# Shaping a nanobody against a bacterial DUF1311 protein

Our starting design was a nanobody that sat against a largely helical patch of a bacterial DUF1311 domain-containing protein. Every structure and binding change here was predicted by computer, and none was measured at the bench.

The target: MRAVIFILSLLALPLSAKNHPTAECRWLYDRMAALKLAIKQGDALGTREELARWQVEFHNKQCHQYDY

The starting nanobody, numbered sequentially along its chain: QVQLVESGGGPVEAGGSLRLSCAASGRTFGLLTLAWFRQAPGKEREFLSVLRWSSGSTSIADSVKGRFTMSRDPAKITVYLQMNGLKPEDTAVYYCAALRLYRNSGGGGLRYEIDWGQGTQVTVSS

Here is the predicted structure of the unmutated complex.
């Protein structure tokens, strides 16, 4: 009975806690989101190349770890 | 485009405080975020803080966390950078940047725009 309560307590823990991004990662994420939307709605000269550069930076700053 | 005008810079003694302002005017529709940057002589531009316009939520770079805070006045479409405990290494030109997402009137697609202000000088003497 006590072991079942302990197991249920572990299962009741939040599956994810919100991991707030750093200011640098938030700014980069917002810029990338805007470019992705612009590309989806129509192509702009240099937009895909700019997105690719920012994706590399996003990876290098380990921005994937956060909840946006 | 949107016009951004920074103000509030100037000379200040170490340990002092300044509040910078960045007023946005012109084509402000589609405004998503505003950010503060600075650039010291001979150095790359440094990111300081960001504010999401829809919510007013902010984030501050670790290098200045605890000393700098960002805020806004939505009625004036203005953001602020409160700088406390200033040090000589904070000497730089401080810039405001705005990100907008908008639709072209000619029916093209959505566009994004990043606009920069001309900057305001902050000089911290020891």
């Amino acid at each position: 009975m006590r072991a079942v309560i302990f197991i249920l307590s572990l299962l009741a823990l939040p599956l994810s806690a919100k991991n707030h991004p750093t200011a640098e990662c938030r700014w980069l994420y917002d810029r990338m989101a805007a470019l992705k939307l612009a590309i989806k709605q129509g192509d702009a000269l240099g937009t895909r190349e700019e997105l690719a550069r920012w994706q590399v930076e996003f990876h290098n700053k380990q921005c994937h770890q956060y909840d946006y | 485009q949107v016009q951004l005008v920074e103000s509030g810079g100037g000379p200040v003694e170490a340990g002092g405080s300044l509040r910078l302002s960045c007023a946005a005017s012109g084509r402000t529709f589609g405004l998503l975020t505003l950010a503060w940057f600075r650039q010291a002589p001979g150095k790359e531009r440094e990111f300081l803080s960001v504010l999401r316009w829809s919510s007013g939520s902010t984030s501050i770079a670790d290098s200045v966390k605890g000393r700098f805070t960002m805020s806004r006045d939505p009625a004036k479409i203005t953001v602020y950078l409160q700088m406390n405990g200033l040090k000589p290494e904070d000497t730089a030109v401080y810039y405001c940047a705005a990100l907008r997402l908008y639709r072209n009137s000619g029916g093209g697609g959505l566009r994004y725009e990043i606009d920069w202000g001309q900057g305001t000088q902050v000089t911290v003497s020891s």

The nanobody's framework residues F37 and F47, with help from CDR1 and CDR2, gathered around the target's W27. CDR3 reached farther along, laying L99 and I114 against target R31, L110 against target L37 and Q41, and Y112 against target L35. Each step made substitutions in the current lead, the best nanobody up to that point, and was compared with it.

## 1. L99D/I114N

When L99D/I114N was modeled, the complex was greatly stabilized, and this became the current lead. In CDR3, D99 gave up leucine's contacts with target W27 and D30 and only grazed R31, but N114 and Y112 both gained hydrogen bonds to that arginine. Polar partners plausibly suited its charged tip better than hydrocarbon did, though neither substitution could be credited alone.

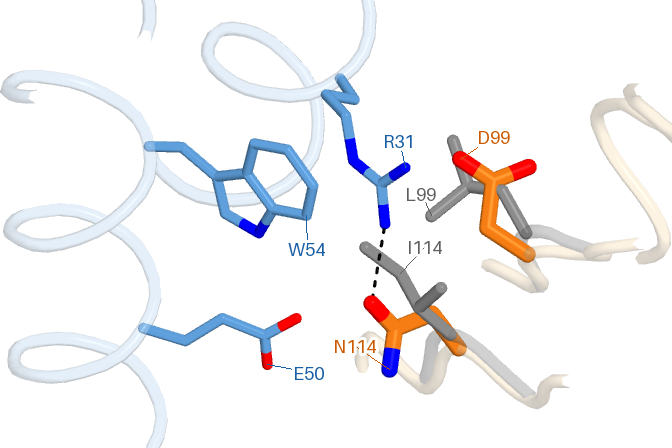
L99D/I114N near target R31, E50 and W54, with the old binder laid onto the new pose, old side chains gray, new ones orange and target residues blue. Here and below, any dashes link polar atoms that lie close in one sampled model; some don't hold up in repeat predictions, and the text doesn't count them.

## 2. D99Y/Y112F

With D99Y/Y112F applied, the hold on the target was expected to weaken sharply. No reliable pose emerged, so the new contacts were unknown. The pair removed both a negative charge near target R31 and the tyrosine hydroxyl, and their effects could not be separated.

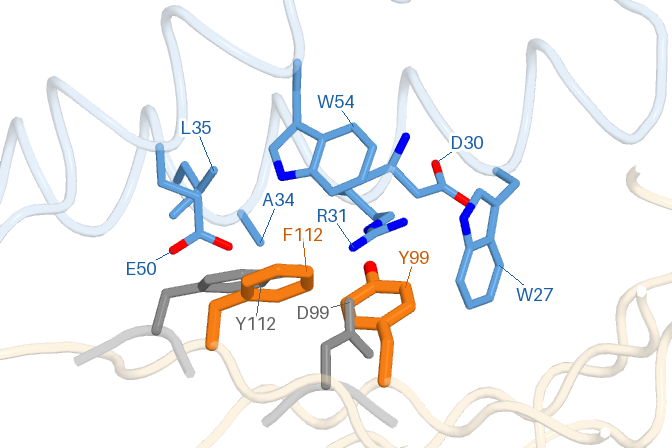
D99Y/Y112F with target W27, R31, L35 and E50.

## 3. Y102V/Y112L

Carrying Y102V/Y112L, the nanobody was predicted to bind worse than the current lead. Position 102 had no lasting contact either way. L112 lost the side-chain hydrogen bond to target R31 and left A34 and L35 for W54. The pose shifted and the binder's L110 came off target L37 and Q41, suggesting that the ring at 112 had helped seat the loop.

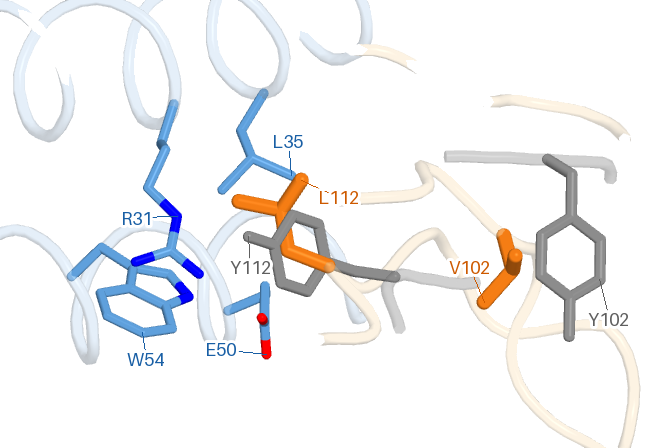
Y102V/Y112L near target R31, L35, E50 and W54, with the old binder laid onto the new pose.

## 4. D99E/R111K

Basically, D99E/R111K pushed predicted binding downward. The longer E99 formed a salt bridge with target R31, but K111 only brushed target D43, where arginine had made a salt bridge. Lysine kept the charge, so arginine's reach and broad hydrogen-bonding tip may have been what was missing.

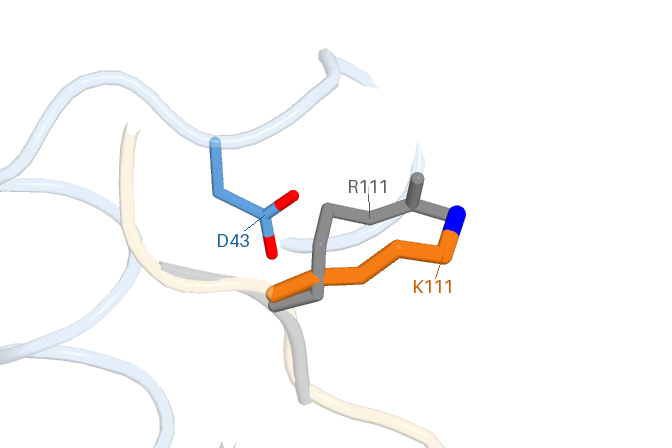
R111K beside target D43.

## 5. L110K/R111K

When we modeled L110K/R111K, the complex was badly destabilized. L110 had nestled against target L37, A38 and Q41, whereas lysine only skimmed them, and K111 lost steady contact with the target. A charged side chain probably fitted that mostly nonpolar patch poorly, compounding the loss of the bridge to target D43.

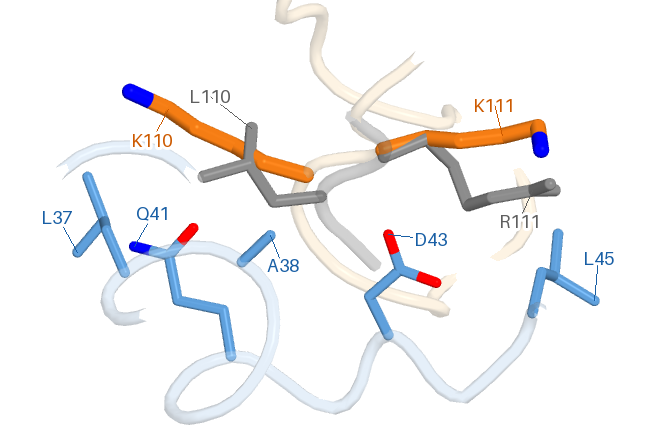
L110K/R111K with target L37, A38, Q41 and D43.

## 6. D99S/R111Y

Under D99S/R111Y, the predicted interaction weakened greatly, and the nanobody found no dependable placement. Both substitutions removed a charge that complemented the target, one near R31 and one paired with D43. Either loss could have been responsible.

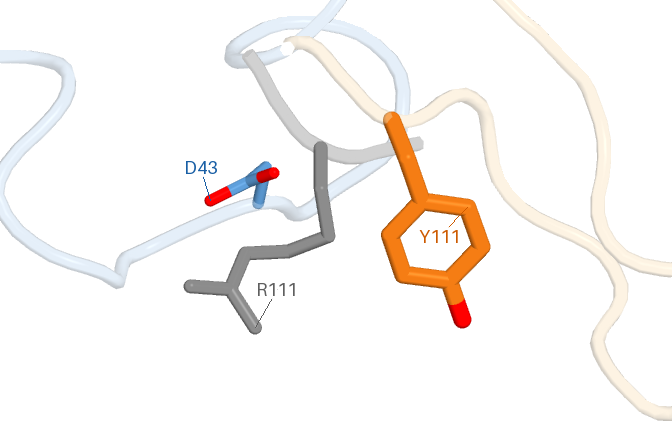
R111Y beside target D43.

## 7. L101E/G109M

The nanobody bearing L101E/G109M was predicted to bind far worse, with its position left uncertain. L101 had lightly touched target A34, L37 and A38, and G109 had grazed Q41. A charge beside that nonpolar surface, or bulk in place of a flexible glycine, may have disturbed CDR3.

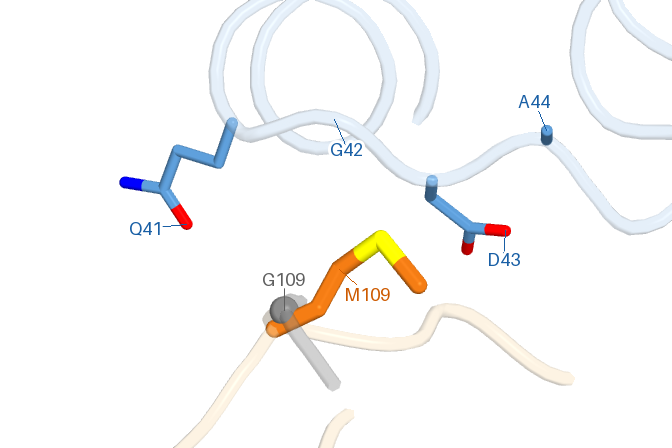
G109M with target Q41, G42 and D43.

## 8. D99N

On its own, D99N drove predicted binding steeply down and left no trustworthy pose. Asparagine is nearly the same shape as aspartate but is neutral. Although D99 had made only faint contact with target R31, its negative charge evidently mattered, perhaps through attraction to that arginine.

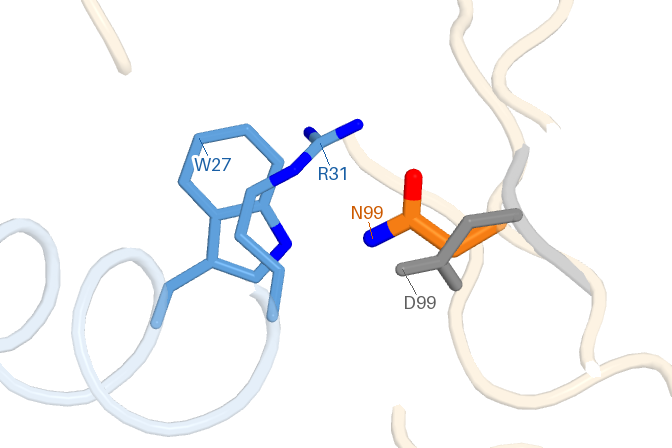
D99N near target W27 and R31, with the variant laid onto the earlier design's pose.

## 9. R103Y/L110T

Once R103Y/L110T was modeled, the complex was less stable. Y103 lost arginine's light touch on target Q41. T110 kept target A38 and hydrogen-bonded to Q41, but no longer reached L37. The new bond apparently did not make up for what the pair gave away.

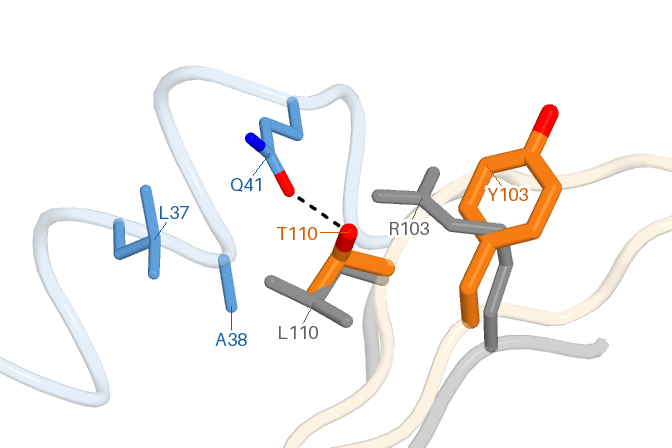
R103Y/L110T with target L37, A38 and Q41.

## 10. R111Y/Y112L

With R111Y/Y112L in place, the association was expected to become much weaker. The pose was too uncertain to read. Tyrosine could not replace the salt bridge to target D43, and leucine lacked the ring that had lain against target A34, L35 and E50, so two neighboring anchors were probably compromised together.

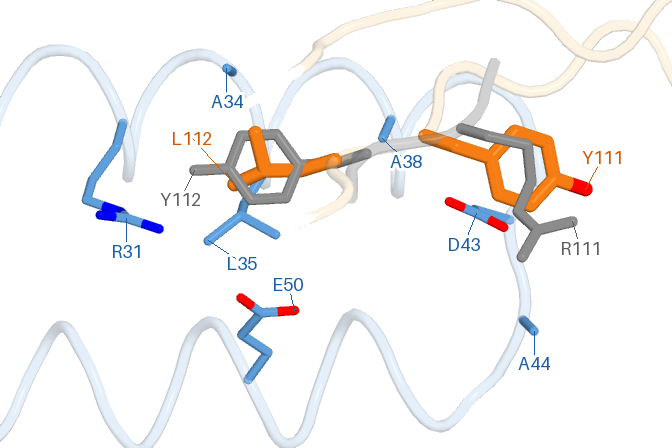
R111Y/Y112L near target R31, L35, D43 and E50, with the variant laid onto the earlier design's pose.

## 11. L32R

Carrying L32R, the nanobody was predicted to bind better, and it became the current lead. In CDR1, arginine settled against target A34, which leucine had only grazed. The binder's R52 also formed a salt bridge with target D30, but that had appeared in poorer variants too. The closer fit of arginine's long side chain was a likelier explanation.

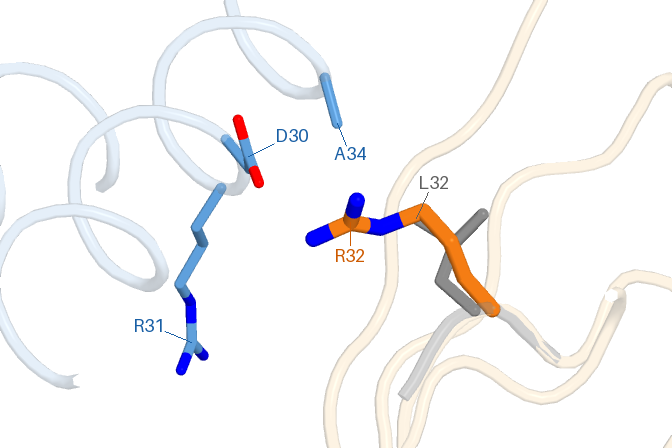
L32R with target D30, R31 and A34.

## 12. R103Q/L110N

R103Q/L110N sent predicted binding far lower, and no convincing pose remained. In the current lead, R103 hydrogen-bonded to target Q41 while L110 covered L37, A38 and Q41. Both replacements were shorter or more polar, and once again a design without leucine at 110 fared poorly, though never with that substitution alone.

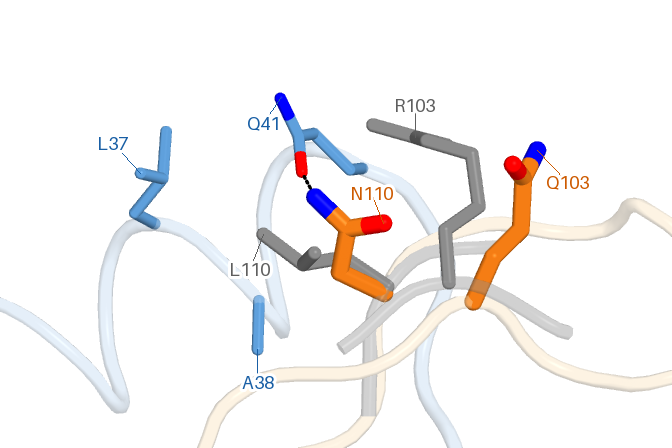
R103Q/L110N with target L37, A38 and Q41.

## 13. Y112I

When Y112I was modeled, the complex was strongly destabilized. Isoleucine still touched target R31 and L35, but its backbone bonded to E50 and R53 instead of D43. The pose moved, pulling the binder's L110 off target L37 and A38, and new salt bridges elsewhere did not compensate. A branched hydrophobic side chain seemed a poor stand-in for a flat ring.

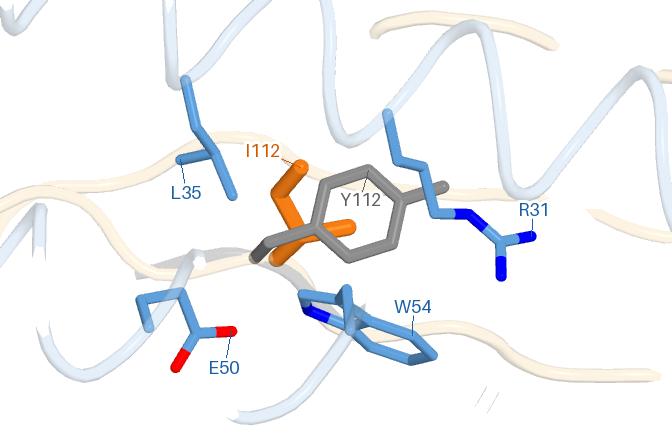
Y112I near target R31, L35, E50 and W54, with the old binder laid onto the new pose.

## 14. Y102F/Y112F

With Y102F/Y112F applied, the interaction was expected to strengthen, and this became the current lead. F102 stayed clear of steady target contact. F112 kept the ring against target A34, L35 and E50 and the backbone bond to D43. It now leaned on target R31 without a hydrogen bond, while the binder's D99 gained a salt bridge to that arginine.

Losing the hydroxyl may have freed the arginine for aspartate, although F102 could also have contributed. In hindsight, this pointed to D99Y as the likelier problem in step 2.

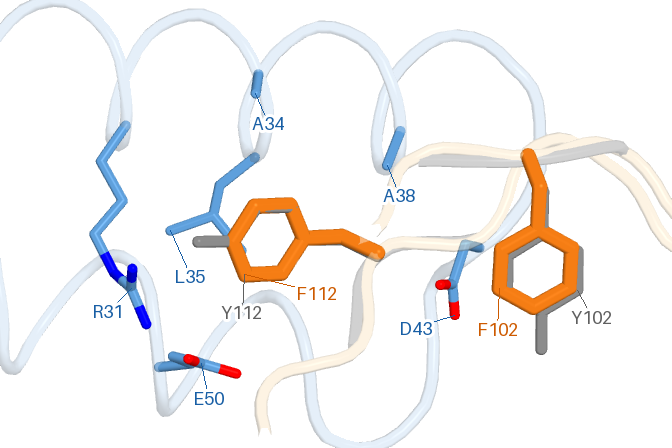
Y102F/Y112F with target R31, A34, L35, D43 and E50.

## 15. L34M/G109T

Carrying L34M/G109T, the nanobody was predicted to bind far worse than the current lead. Its CDR1 position 34 had no lasting target contact before or after. T109 brushed target D43 as well as Q41 and G42, and the binder's R111 lost its close fit against D43. These small changes did not explain so large a drop.

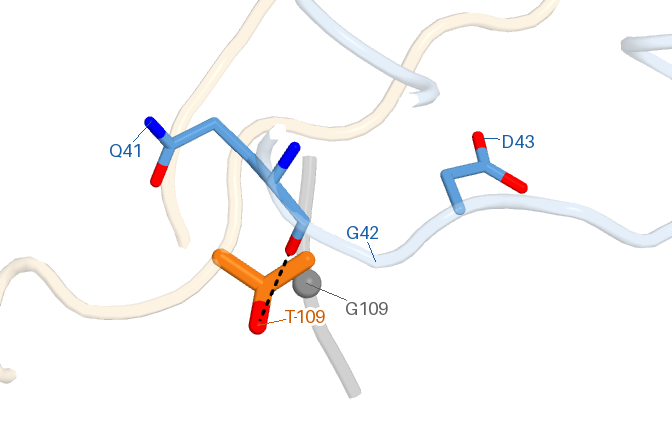
G109T with target Q41, G42 and D43.

## 16. N104S/G109T

In the predictions, N104S/G109T nudged no advantage out of CDR3: binding plainly fell. Neither residue at 104 engaged the target steadily. T109 pressed against target G42 and D43, and the binder's R111 again lost its snug contact with D43. The repetition suggested that a side chain at 109 crowded its arginine neighbor.

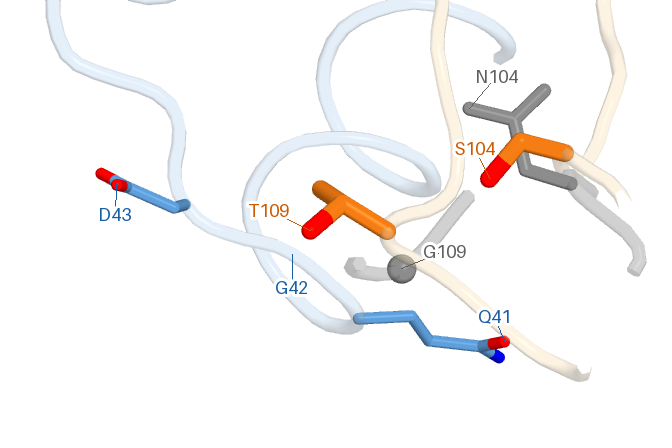
N104S/G109T with target Q41, G42 and D43.

## 17. R32N/F112Y

When R32N/F112Y was modeled, the complex was greatly destabilized. The shorter N32 only grazed target A34, while Y112 regained its hydrogen bond to target R31 but lost contact with E50. The result fitted a preference for arginine at 32 and phenylalanine at 112, without showing which mattered more.

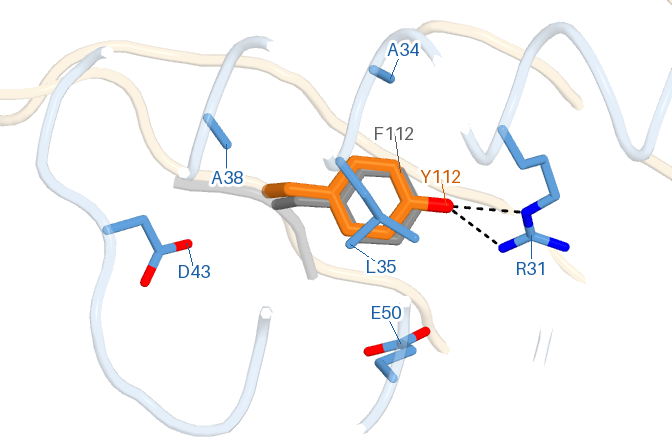
F112Y with target R31, A34, L35, D43 and E50.

## What the target asked of a binder

The best design was the one from step 14, carrying L32R/L99D/Y102F/Y112F/I114N. It had a confidently modeled interface and was predicted to bind far better than the start.

Its sequence: QVQLVESGGGPVEAGGSLRLSCAASGRTFGLRTLAWFRQAPGKEREFLSVLRWSSGSTSIADSVKGRFTMSRDPAKITVYLQMNGLKPEDTAVYYCAADRLFRNSGGGGLRFENDWGQGTQVTVSS

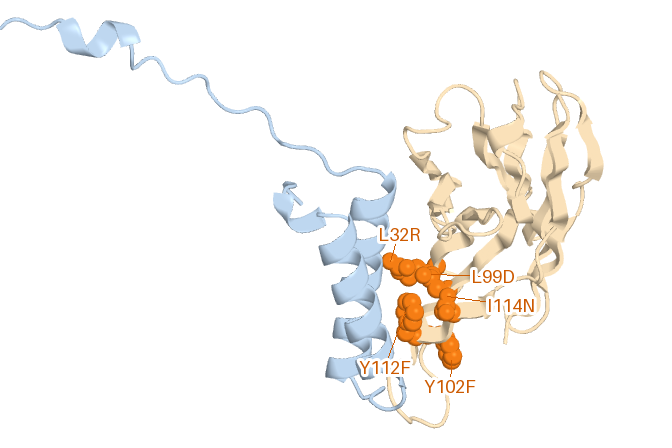
The whole final complex, with the target pale blue, the binder pale orange and side chains that differ from the start as orange spheres.

The predictions favored surrounding target R31 with an aspartate at binder position 99, a hydrogen-bonding asparagine at 114 and an aromatic ring at 112, where phenylalanine also covered target A34 and L35. They favored leucine at 110 against target L37 and A38, arginine at 111 for target D43, and arginine at 32 against target A34. The binder's R103 bonded to target Q41, while its F37, F47 and V50, never varied, held target W27.

The clearest things to avoid were neutralizing binder position 99 and trading the ring at 112 for a branched side chain. With less certainty, since they came only in pairs, the predictions also disfavored polar residues at 110, any tested replacement of R111, even lysine, and added bulk at G109.